Substitutions in a minibinder against the molybdopterin synthase catalytic subunit

The target was the bacterial molybdopterin synthase catalytic subunit: MRVRVQREDFDPGAEIAALTDGRTDIGAVVSFTGLVRARNEAAGVAAMTLEHYPGMTERELERIVAQAEDRWPLQGVRVIHRYGTLYPGDRIVLVVTASAHRAAAFEAADFLMDYLKTRAPFWKLEDREDGQTWVAARDSDDTAAERWRNTPPESA

The starting binder was a 93-residue miniprotein: NEAEEVVEEIVEYVSETTDDEEVIRLAEELAEEAAKLIEERSGADDPEEKAYLFNQVQREIMAKHSDKVLKLRNKDKEIFYKVIFMLYEYVLR

All structures were computed, so every binding effect described here is a prediction, not a measurement.

The first variant, F85Y, left predicted binding about the same. The binder's Phe85 lay against target Tyr53 and Met56, and tyrosine kept that packing while adding a hydrogen bond to target Arg59. The extra bond brought no evident benefit, and the starting design remained the current lead.

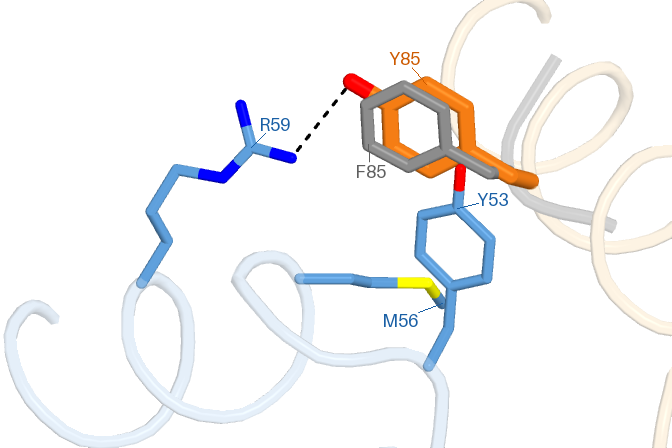
F85Y is shown with the old side chain in gray, the new one in orange, and target Tyr53, Met56 and Arg59 in blue. Dashes in these pictures mark polar contacts in a single prediction; only those that persist from model to model count as bonds in the text.

E48Q also made little difference to predicted affinity and was not kept. Binder Glu48 had touched target Gln67 and Tyr115 and formed a salt bridge with Arg119. The neutral glutamine gave up that bridge but made backbone-mediated hydrogen bonds with target Arg63 and Arg119 and rested against Arg63, Ile64 and Tyr115, apparently an even exchange.

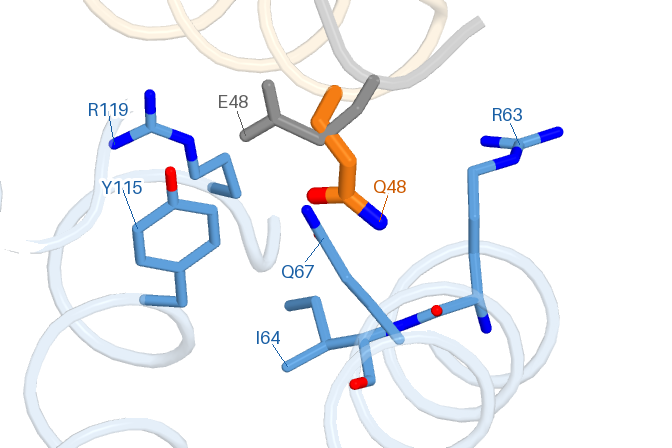
E48Q is shown with target Arg63, Ile64, Gln67, Tyr115 and Arg119.

The Y81L variant was predicted to bind more tightly. Tyr81, in the binder's fifth helix, had hydrogen-bonded to target Glu51 and packed against Glu51, Tyr53 and Trp123, whereas leucine touched His52. Elsewhere, binder Phe54 moved from target Met56 to Trp123, and binder Leu70 reached target Leu125. Removing the bulky ring may have let the surrounding surfaces settle together. This variant became the current lead.

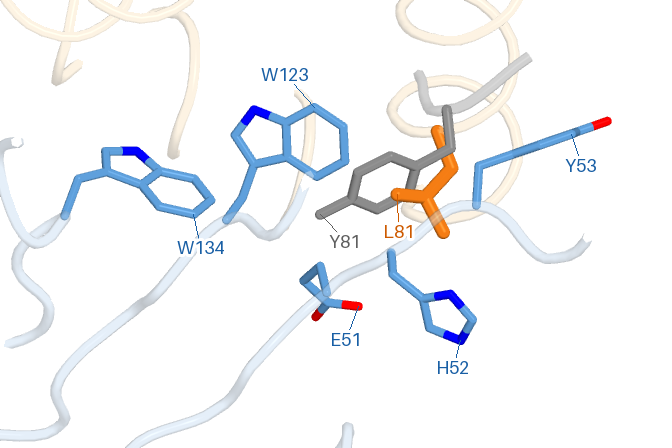
Y81L is shown with target Glu51, His52, Tyr53, Trp123 and Trp134.

With S66I, predicted binding was far weaker, and the substitution was dropped. Ser66, in the binder's fourth helix, had only grazed target Trp134. The variant could not be placed reliably on the target, so there were no new contacts to interpret, though a branched hydrophobic side chain may simply not have fitted there.

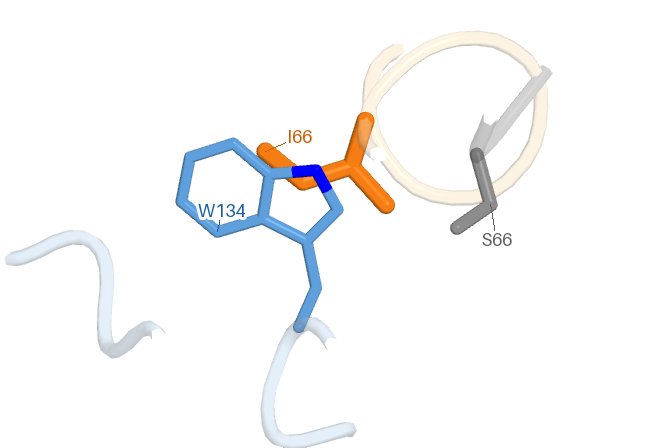
S66I is shown laid onto the earlier design's pose, beside target Trp134.

F85Y, tried again alongside Leu81, had an essentially neutral predicted effect. Either ring packed against target Tyr53 and Met56, and this time the hydroxyl formed no hydrogen bond with the target. The binder kept Phe85.

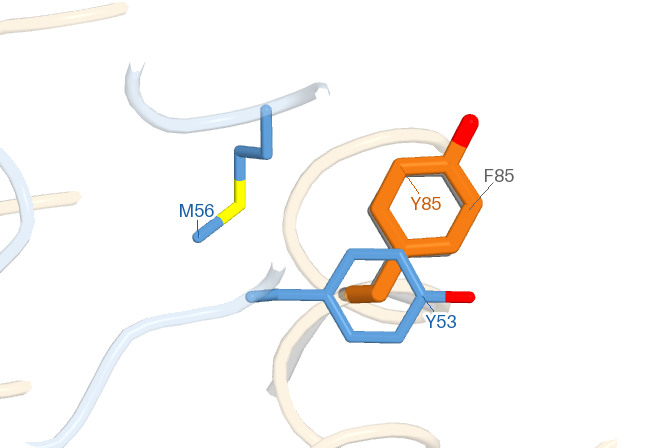
F85Y is shown with target Tyr53 and Met56.

Predicted affinity was higher with Q56R. Gln56, in the binder's third helix, had scarcely reached target Asp142. The longer, positively charged arginine lay against target Ala137 and formed salt bridges with Asp139 and Asp142, so a better match to this acidic patch was a plausible explanation. Binder Arg59 lost its own bridge to Asp142, while binder Glu49, Ala51 and Tyr52 gained contacts around target Thr118 and Arg119. Q56R joined Y81L in the current lead.

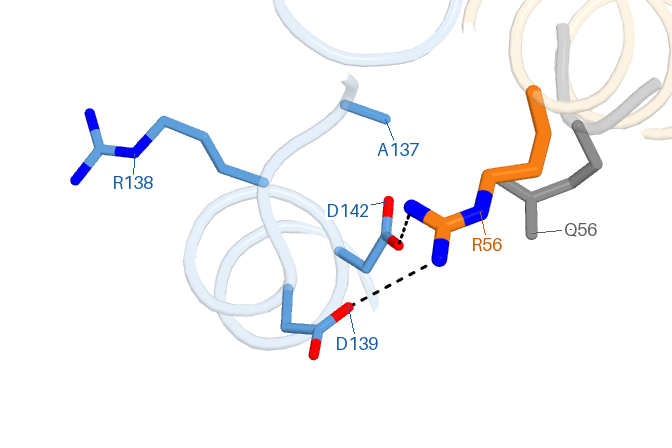
Q56R is shown with target Ala137, Arg138, Asp139 and Asp142.

The S66N variant was expected to be a weaker binder and was set aside. Serine had lightly brushed target Gln132, Thr133 and Trp134, while asparagine hydrogen-bonded to the backbone of Gln132 and Trp134. Contacts were gained elsewhere too, so they did not explain the decline.

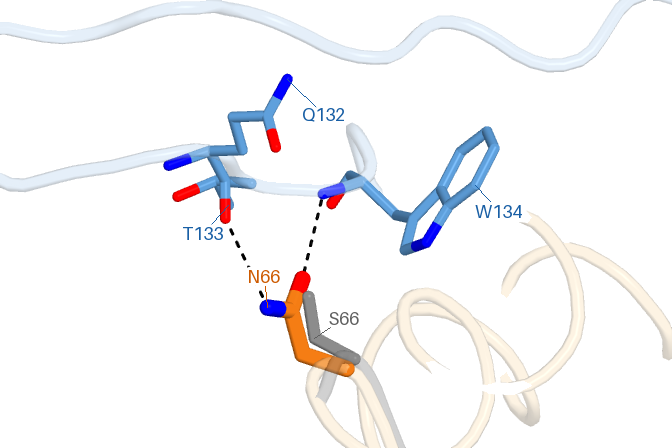
S66N is shown with target Gln132, Thr133 and Trp134.

Y52A+F85Y was predicted to bind far more weakly, and neither substitution was kept. Binder Tyr52 had packed against target Thr118, Arg119 and Asp142 and hydrogen-bonded to Asp142; alanine retained only the Arg119 contact. Binder Tyr85 sat on target Tyr53 and Met56 as phenylalanine had, while binder Arg73 lost its hold on target Glu51 and Trp134. Since F85Y alone had been neutral in earlier backgrounds, loss of the Tyr52 ring was the likelier cause, although Y52A was never tested alone.

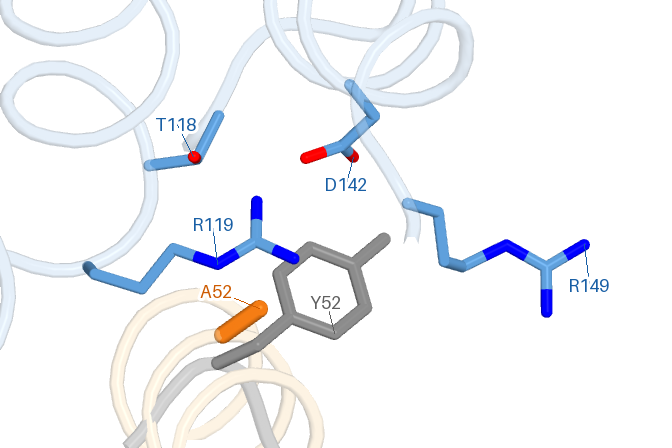
Y52A is shown with target Thr118, Arg119, Asp142 and Arg149.

For L81P+K82E, predicted binding was stronger. Binder Leu81 had by now only skimmed target Glu51, His52 and Tyr53, and proline made similarly faint contact with Tyr53 and Trp123. Binder Glu82 preserved the lysine's packing against target Tyr53 and added a hydrogen bond to it. In the binder's third helix, Phe54 and Gln58 left target Trp123, the former for Pro121 and the latter for the backbone of Phe122, and binder Asn55 bonded to the backbone of target Ala120. This comparison could not divide the credit between the substitutions, and both entered the current lead.

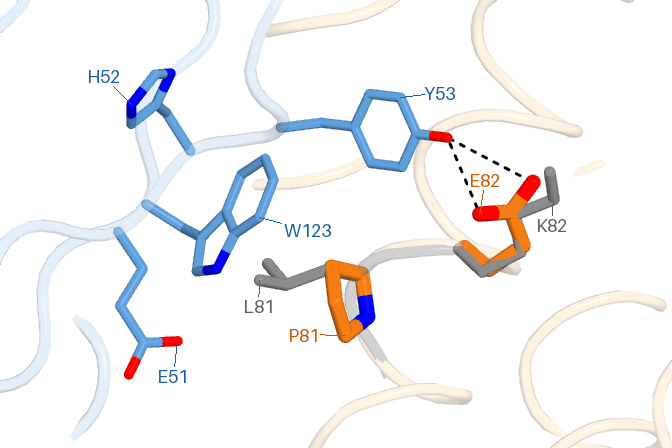
L81P+K82E is shown with target Glu51, His52, Tyr53 and Trp123.

The predicted effect of R73H was strongly negative, so the arginine stayed. Arg73, in the binder's fourth helix, had both lain against target Trp134 and formed a salt bridge with target Glu51. Histidine, shorter and mostly uncharged, kept only the tryptophan contact, suggesting that reach and charge mattered here. Binder Pro47, Glu48 and Glu49 also lost contacts with target Arg63 or Arg119.

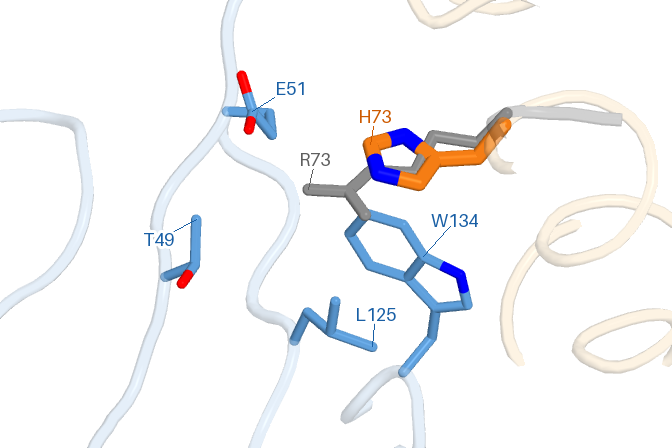
R73H is shown with target Thr49, Glu51, Leu125 and Trp134.

E48D left predicted affinity roughly unchanged and was not adopted. Binder Glu48 had touched target Gln67 and Tyr115 and bonded through its backbone to Arg119. The shorter aspartate stayed against Tyr115 and hydrogen-bonded to Gln67 instead. Binder Asn55 lost its bonds to the backbone of target Thr118 and Ala120, without an evident net cost.

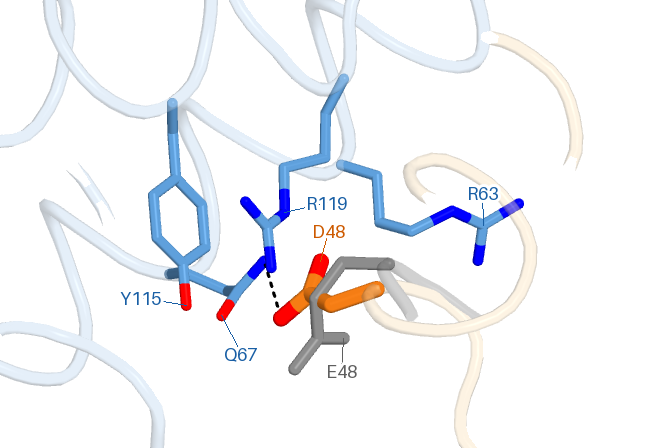
E48D is shown with target Arg63, Gln67, Tyr115 and Arg119.

P81L, which restored leucine while keeping the binder's Glu82, gave lower predicted affinity. Leucine packed against target Tyr53 and Trp123 more fully than proline had, but binder Glu82 lost its packing against Tyr53. This reversal showed that proline itself contributed in this background, perhaps through its compact shape or its effect on the backbone. Pro81 was retained.

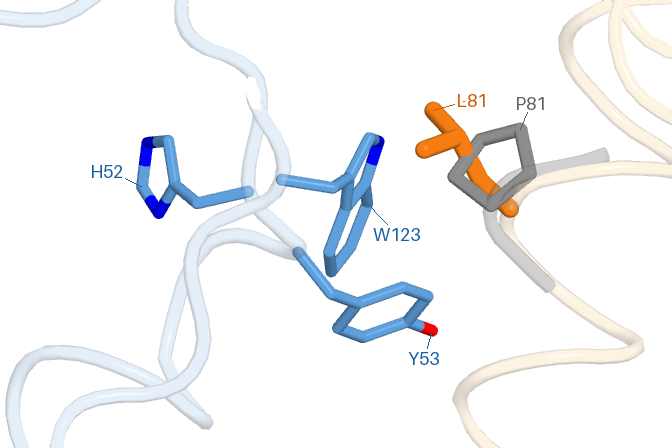
P81L is shown with target His52, Tyr53 and Trp123.

When S66N was repeated on the current lead, predicted binding was about the same. Binder Ser66 now hydrogen-bonded to the backbone of target Trp134, and asparagine bonded to the backbone of both Gln132 and Trp134. The added bonding had offered no advantage in either background, and serine stayed.

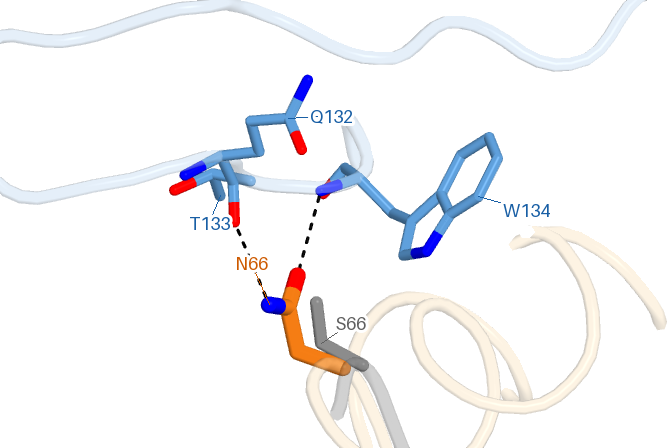
S66N is shown beside target Gln132, Thr133 and Trp134.

F85Y on this background was again predicted to bind about as tightly as the current lead and was not kept. Tyrosine reproduced the phenylalanine's packing against target Tyr53 and Met56, and binder Glu49 gained packing against target Arg149. The shared aromatic ring seemed sufficient.

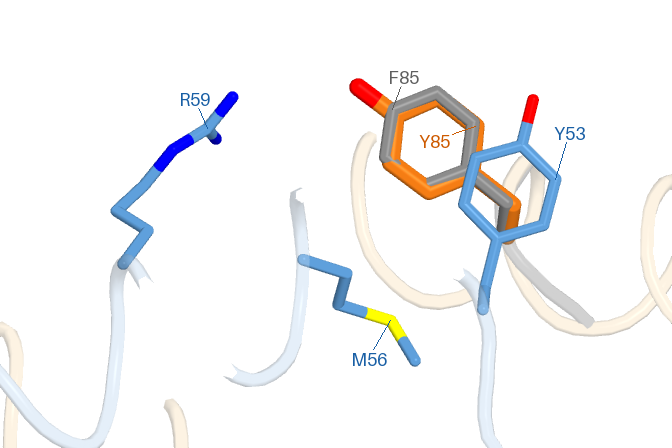
F85Y is shown with target Tyr53, Met56 and Arg59.

The I84M variant was predicted to bind more weakly and was discarded. Both side chains contacted target Trp123 from the binder's fifth helix. With methionine, however, binder Glu48, Asn55 and Arg59 lost backbone-mediated hydrogen bonds around target Arg119 and Ala120, although other contacts appeared. The stiffer, branched isoleucine may have held the binder in better register.

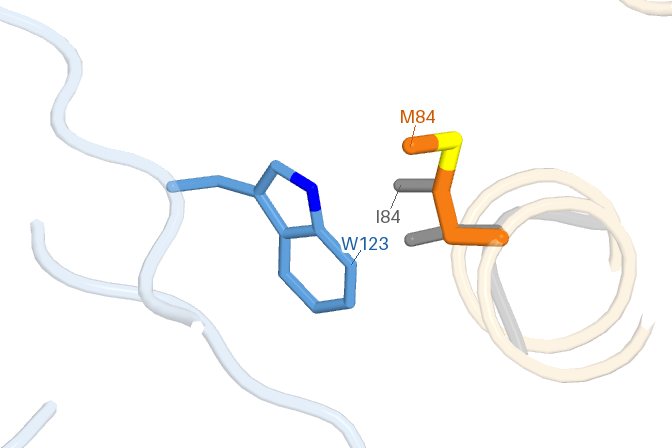
I84M is shown with target Trp123.

The best design was therefore the one reached with L81P+K82E, carrying Q56R+Y81P+K82E relative to the start. It was predicted to bind far more tightly than the starting design, and its interface was modeled with confidence.

Its sequence was: NEAEEVVEEIVEYVSETTDDEEVIRLAEELAEEAAKLIEERSGADDPEEKAYLFNRVQREIMAKHSDKVLKLRNKDKEIFPEVIFMLYEYVLR

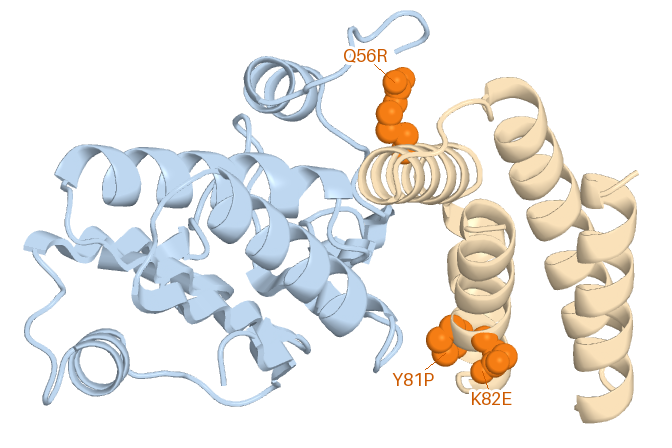
The final complex is shown with the target in pale blue, the binder in pale orange, and the side chains that differ from the start as orange spheres.

Overall, the predictions favored a hydrophobic binder face, with Met62, Val69, Phe80 and Ile84 covering target Trp123 and Trp134, and aromatic rings at binder positions 85 and 88 over the target's Tyr53 and Met56 patch. Around it, binder Asn55, Gln58 and Arg59 hydrogen-bonded to the target backbone between Lys117 and Phe122, and binder Glu49 paired with target Arg119 and Arg149. Most of these roles were read from the models without being tested by substitution.

Among the binder positions that were varied, the predictions favored tyrosine at 52 against target Thr118, Arg119 and Asp142, a long positive side chain at 73 for target Glu51, and proline at 81, accompanied by glutamate at 82, beside target Tyr53. They also favored arginine at 56 near the target's aspartates, although its salt bridges did not persist in the final model. Position 48 tolerated glutamate, glutamine or aspartate, and 85 took phenylalanine or tyrosine. The predictions argued against enlarging Ser66, especially to isoleucine, and against bulkier residues at 81, histidine at 73, methionine at 84 and, probably, truncating Tyr52.